# Side-chain swaps in a minibinder for an eL8/eL30/eS12/Gadd45 domain protein

The target is a ribosomal protein eL8/eL30/eS12/Gadd45 domain-containing protein.

Target sequence: MSDLNKLIKAKVKEGKVIMGYGEVLKLLKTQKLKKVVYANNLPADKIKMIEHNSKISKTDIEEYQGNGMDLGLVCGKPFSVGVIAIKGSEK

Starting binder sequence: NELEEIDFSDEKTARLFKEFIRENNLEPLLADVDDLPEEERQELYRNITRAFKKWLEEQEKKQQ

Structure prediction before any mutation:
């Protein structure tokens, strides 16, 4: 229903979604991303790390209104996903 | 491989998948996939999807 779900589904079909806390954090340290989305049950220390690096890279960040299983399923994956990155923020 | 044809983002499919996971006590298996190497994560994806398709077929037969 939400605009966020529509964006995620569209970008997954385009092959522009990166999944996983470690991979997303690595990318944030080297580039600006269109958006980072994290599950509402992501541990607080991981949230702080993602927020910190998103602020430095000037990347939009948003909490998903669902847990890791919900986020994984909206991404079309049958497993829990704590963090995703959406590419395509290039001017 | 037909395993990649399941649209987990579909609302009905996602609900059924959650039921499948809960009914089979599979939550611990899926709790920490972020640390898996890519090859192992793909293998898990294939295996769990195959099991889910079998479970779906069984649910449909029960409704006949």
């Amino acid at each position: 229903m939400s605009d966020l779900n529509k964006l995620i589904k569209a970008k997954v079909k385009e092959g522009k979604v990166i999944m996983g806390y470690g991979e997303v954090l690595k990318l944030l340290k080297t580039q600006k991303l269109k958006k980072v989305v994290y599950a509402n049950n992501l541990p607080a220390d991981k949230i702080k790390m993602i927020e910190h690096n998103s602020k430095i890279s000037k990347t939009d960040i948003e909490e998903y209104q669902g847990n890791g299983m919900d986020l994984g399923l909206v991404c079309g994956k049958p497993f829990s996903v704590g963090v995703i990155a959406i590419k395509g923020s290039e001017k | 491989n037909e395993l990649e044809e399941i649209d987990f983002s579909d609302e009905k499919t996602a609900r059924l998948f959650k039921e499948f996971i809960r009914e089979n006590n599979l939550e611990p298996l899926l709790a920490d996939v972020d640390d898996l190497p890519e090859e192992e994560r793909q293998e898990l994806y294939r295996n769990i999807t195959r099991a889910f398709k079998k479970w779906l077929e069984e649910q449909e037969k029960k409704q006949q």

All structures and binding outcomes described here were predicted by computer, not measured.

Step 1. The swap Ile48→Met, in the binder's third helix, greatly improved predicted binding. Both side chains lay against target Pro78, so the contacts alone did not explain the gain. Methionine is longer, unbranched and more flexible, and may have fitted the proline ring more closely. This design became the reference for further swaps.

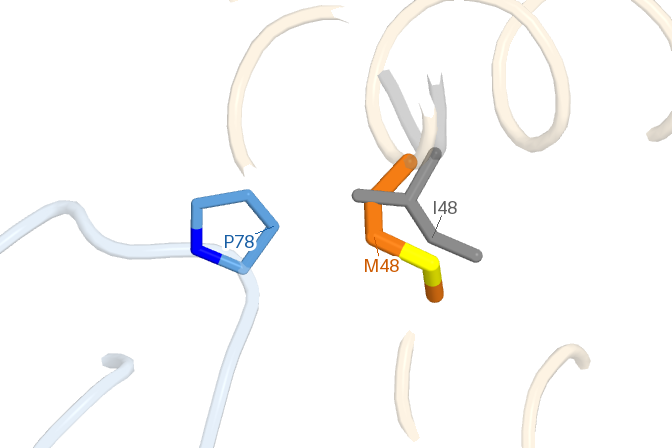
Ile48→Met beside target Pro78, with the old side chain gray, the new one orange and target residues blue. These views use one predicted model apiece and draw its polar contacts as dashes; only those that persist from model to model count as bonds in the text.

Step 2. Asn1→Ser and Ile21→Val together improved predicted binding and were kept. Neither position touched the target steadily, before or after. Elsewhere, binder Leu30 gained a backbone-to-backbone hydrogen bond with target Ser80, while the binder lost contacts with target Lys77 and Ser80 and a salt bridge to target Lys46. The benefit was probably indirect, perhaps a small shift in how the binder sat.

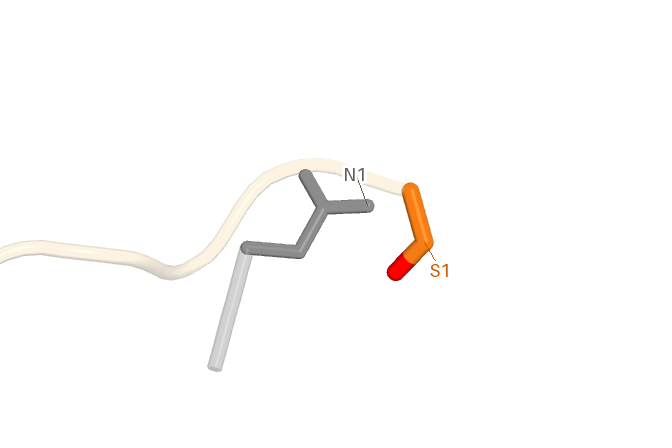
Asn1→Ser, with the old binder laid onto the new pose and no target residue near enough to draw.

Step 3. With Phe8→Tyr, Arg41→Leu and Ala51→Arg, predicted binding improved, and all three entered the reference. In the binder's opening loop, Tyr8 kept an aromatic ring against target Leu73, Gly76 and Pro78. Leu41 offered target Phe79 a nonpolar neighbor in place of a charged one, and position 51 stayed clear of the target. With the same partners throughout, no single swap could be credited.

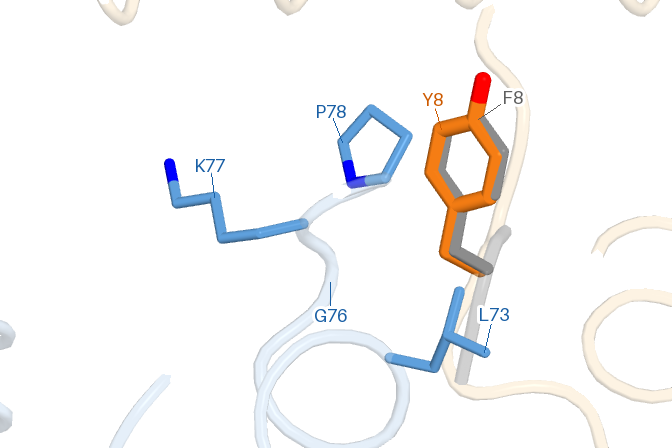
Phe8→Tyr with target Leu73, Gly76, Lys77 and Pro78.

Step 4. Asp35→Glu, Leu44→Phe and Tyr45→Ala reduced predicted binding. The longer Glu35 hydrogen-bonded to the backbone of target Tyr21 instead of Gly22, and binder Asp34 and Leu30 lost their hydrogen bonds to the target. Phe44 still met target Phe79, while Ala45 kept Pro78 but lost Lys77. Disturbance of the binder's backbone-binding loop was one plausible cause.

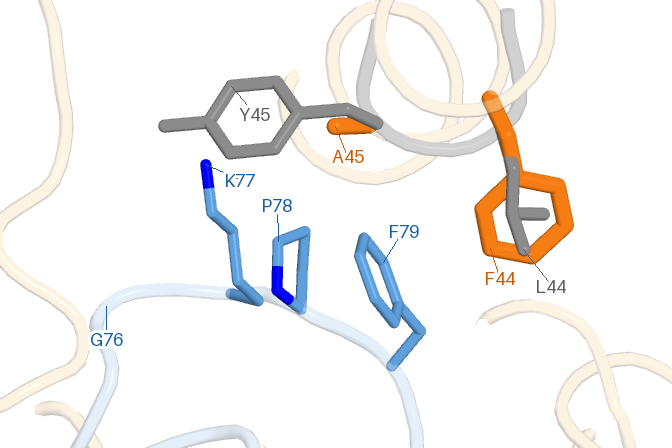
Tyr45→Ala and Leu44→Phe with target Gly76, Lys77, Pro78 and Phe79.

Step 5. The pair Glu11→Trp and Tyr45→Leu sharply reduced predicted binding. Glu11, in the first helix, had only grazed target Met1, and the bulky tryptophan found no lasting partner. Leu45 stayed on target Pro78 and traded Lys77 for Phe79, while binder Asp34 lost its hold on target Gly20 and Tyr21. Either swap might have been responsible.

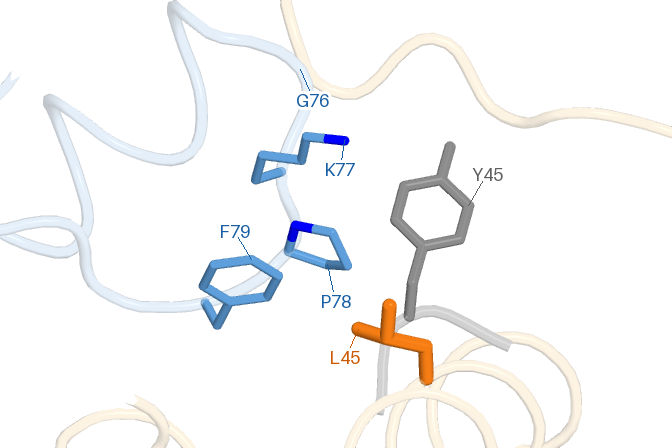
Tyr45→Leu with target Gly76, Lys77, Pro78 and Phe79.

Step 6. Leu3→Ile, Ile6→Val and Leu41→Arg left predicted binding essentially unchanged, so the reference stood. Binder positions 3 and 6 had no regular target partner in either form. The restored Arg41 rested on target Phe79, as leucine had, and added a hydrogen bond to the backbone of target Met19. Arginine's long carbon stem can cover a ring too, which may be why either residue seemed to serve.

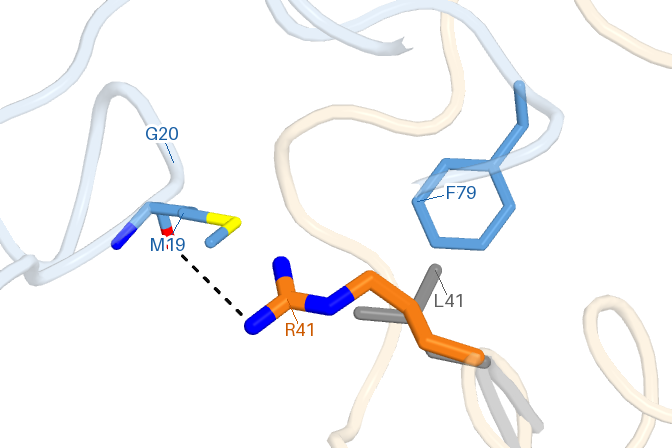
Leu41→Arg with target Met19, Gly20 and Phe79.

Step 7. Tyr45→Ala, this time alone, left predicted binding about the same and was not kept. Alanine still touched target Pro78 but no longer reached Lys77, and binder Asp34 stopped resting against target Tyr21. The tyrosine ring thus appeared dispensable, and the loss in step 4 more likely involved Glu35 or Phe44.

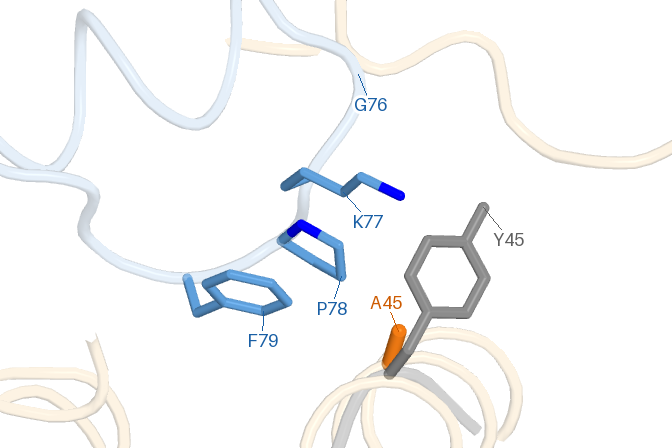
Tyr45→Ala with target Gly76, Lys77, Pro78 and Phe79.

Step 8. After Phe17→Met and Leu41→Ile, predicted binding was reduced. Met17 reached the same target residues as phenylalanine, namely Met69, Leu73 and Pro78, and Ile41 remained on Phe79. Binder Lys18 slipped off target Met69, though a few contacts formed elsewhere. A broad, rigid ring may fill this hydrophobic patch better than a thin chain, but the branching of Ile41 could also have mattered.

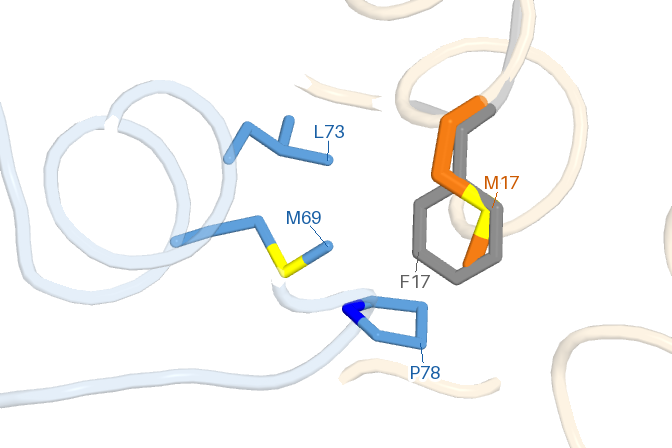
Phe17→Met with target Met69, Leu73 and Pro78.

Step 9. Ser9→Ala, Leu44→Lys and Met48→Ser also reduced predicted binding. Binder Ala9 preserved serine's contacts, including the hydrogen bonds its backbone made to target Lys9 and Leu73. Lys44 and Ser48 still met target Phe79 and Pro78, respectively, and binder Asp34 left target Gly20. The likeliest cost was the replacement of two nonpolar side chains by a charged one and a small polar one beside those rings.

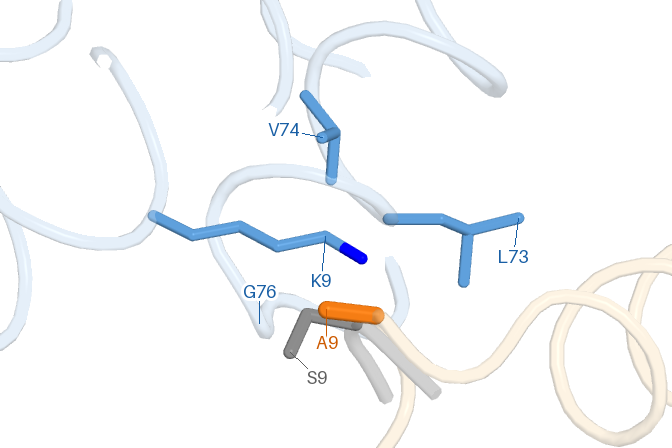
Binder Ser9→Ala with target Lys9, Leu73, Val74 and Gly76.

Step 10. Combining Lys18→Ile, Leu30→Phe and Asp35→Met reduced predicted binding. Ile18 kept target Leu73 but gave up Met69 and the salt bridge to Asp70. In the second helix, Phe30 touched more target residues than leucine but lost the backbone bond to Ser80. Met35 made no stable contact, and binder Asp34 took over the bond to target Gly22. The extra nonpolar surface apparently did not repay the lost polar interactions.

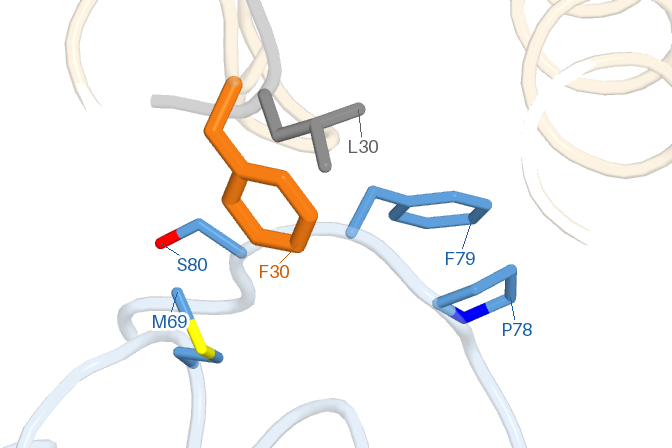
Leu30→Phe with target Met69, Pro78, Phe79 and Ser80.

Step 11. Tyr8→Arg, Leu30→Ala and Asp35→Gln reduced predicted binding severely. The binder could not be placed with confidence, so its new contacts were unknown. In the reference, Tyr8 covered target Leu73, Gly76 and Pro78, Leu30 covered Met69 and Phe79, and Asp35 bonded to Gly22. Altering three separate footholds at once was probably too disruptive.

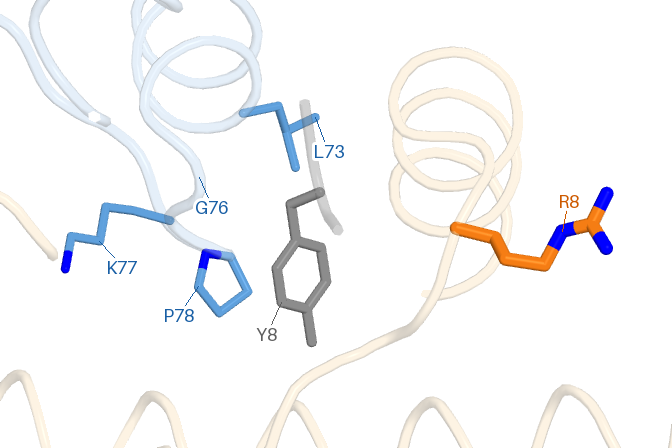
Tyr8→Arg laid onto the earlier design's pose, with target Leu73, Gly76, Lys77 and Pro78.

Step 12. The single swap Tyr45→Val left predicted binding practically unchanged, and the reference was retained. Valine kept target Pro78 and exchanged Lys77 for Phe79, while binder Asp34 lost target Gly20 and Tyr21. The same contacts had shifted in step 5, so they could hardly explain that large drop. Suspicion fell instead on Trp11, or on some effect peculiar to Leu45.

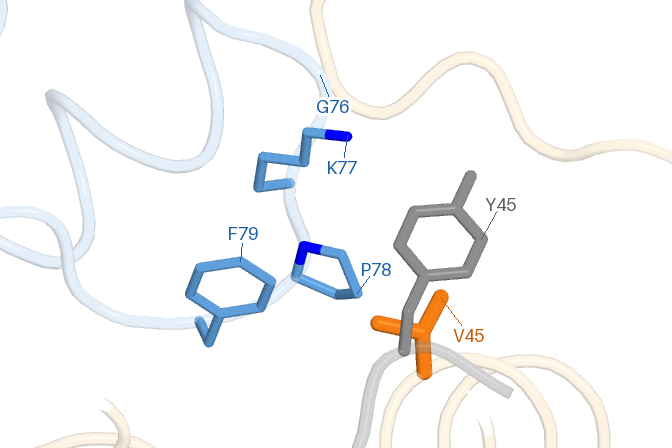
Tyr45→Val with target Gly76, Lys77, Pro78 and Phe79.

Step 13. Glu11→Tyr, Ala14→Leu and Met48→Phe brought a steep reduction in predicted binding. No reliable bound arrangement emerged. In the reference, binder Ala14 sat directly against target Leu73, Met48 lay on Pro78, and Glu11 brushed Met1. All three replacements were bulkier, so crowding was a reasonable guess, though it could not be located.

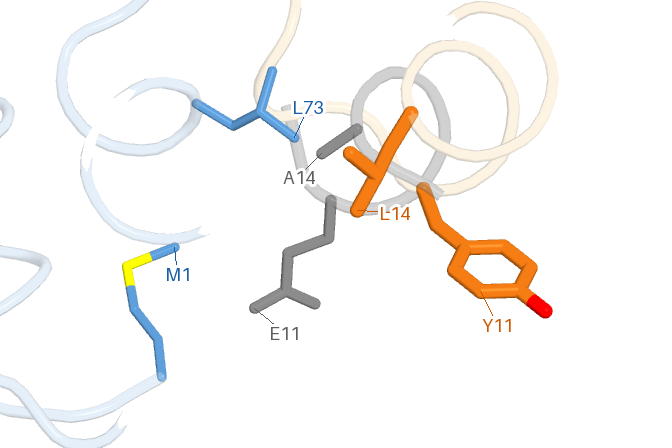
Ala14→Leu and Glu11→Tyr with target Met1 and Leu73.

Step 14. With Tyr8→Met, Leu30→Val and Tyr45→Val, predicted binding was reduced. Met8 kept tyrosine's partners, and Val45 behaved as before. The shorter Val30 held target Phe79 but lost Met69 and the bond to Ser80. Binder Val21 picked up target Met69, and binder Ala31 and Asp32 bonded to Ser80, but binder Leu44 left Phe79. Since Val45 alone had been neutral, the loss pointed to the missing ring at position 8 or the shorter reach at 30.

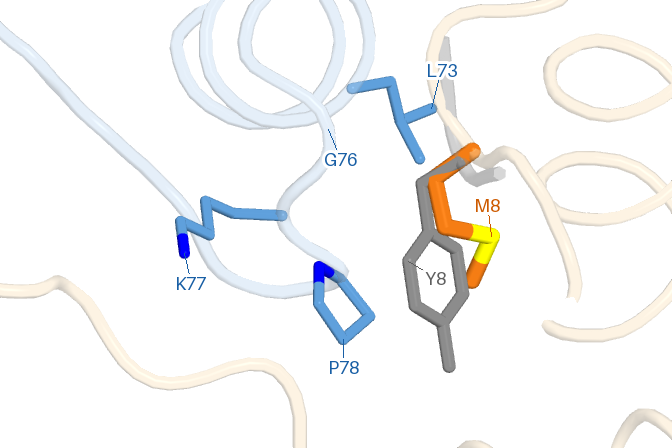
Tyr8→Met with target Leu73, Gly76, Lys77 and Pro78.

Step 15. Ser9→Val and Val33→Trp greatly reduced predicted binding. Binder Val9 still touched target Lys9, but lost Val74 and both backbone hydrogen bonds. Alanine had preserved these, which suggested that a branched side chain did not fit this loop position. Trp33 spread from target Phe79 onto Ser80 and Val81, and its bulk may also have displaced the binder.

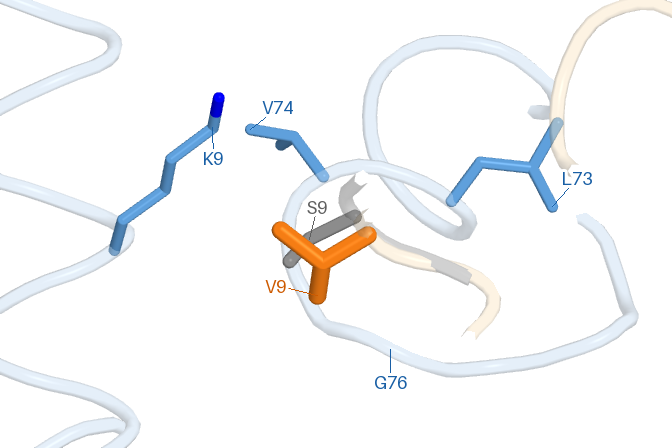
Binder Ser9→Val with target Lys9, Leu73, Val74 and Gly76.

Step 16. Ala14→Leu with Asp35→Ser strongly reduced predicted binding. The binder's placement was too uncertain for contacts to be read. Both designs carrying Leu14 ended this way, consistent with there being little room against target Leu73. That swap was never tested alone, however, and serine may have given up the bond from binder Asp35 to target Gly22.

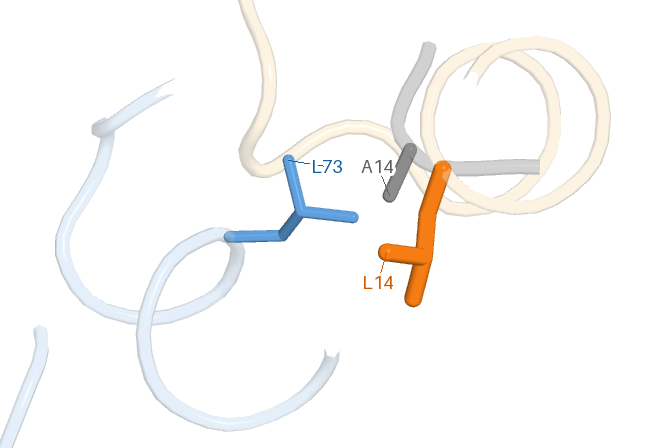
Ala14→Leu beside target Leu73.

The best design overall was the reference from step 3, carrying Asn1→Ser, Phe8→Tyr, Ile21→Val, Arg41→Leu, Ile48→Met and Ala51→Arg. Its predicted binding was much improved over the start, and its interface was modelled with confidence.

Final binder sequence: SELEEIDYSDEKTARLFKEFVRENNLEPLLADVDDLPEEELQELYRNMTRRFKKWLEEQEKKQQ

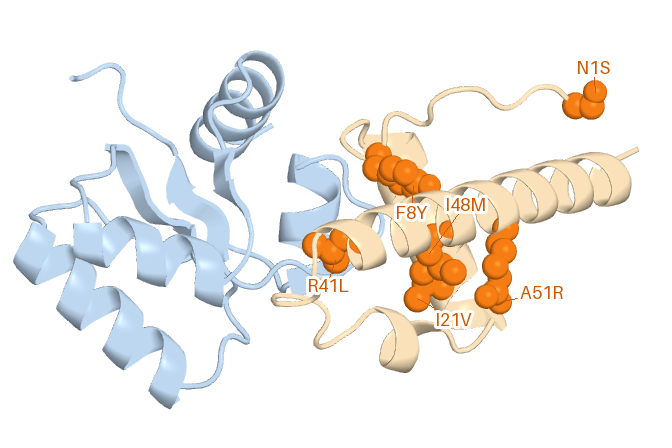
The final complex, with the target pale blue, the binder pale orange and side chains that differ from the start as orange spheres.

The predictions favor a binder that covers the target's helical Met69 and Leu73 and the neighboring Pro78–Phe79 loop with well-fitted nonpolar side chains. Methionine at binder position 48, against Pro78, has the clearest support. Designs with several swaps suggest, less firmly, aromatic rings at binder positions 8 and 17, leucine at 30 and 44, and small residues at 9 and 14. Around this core, the favored design has binder Lys18 paired with target Asp70, binder Asp35 bonded to the backbone of Gly22, and backbone bonds from binder Ser9 to target Lys9 and Leu73 and from binder Leu30 to Ser80.

Binder position 45 accepts tyrosine, alanine or valine, and 41 appears to take leucine or arginine. The predictions argue, always from combined swaps, against added bulk at binder positions 11, 14 and 33, branching at 9, polar residues at 44 and 48, and trading the salt bridge and hydrogen bonds for more hydrophobic surface.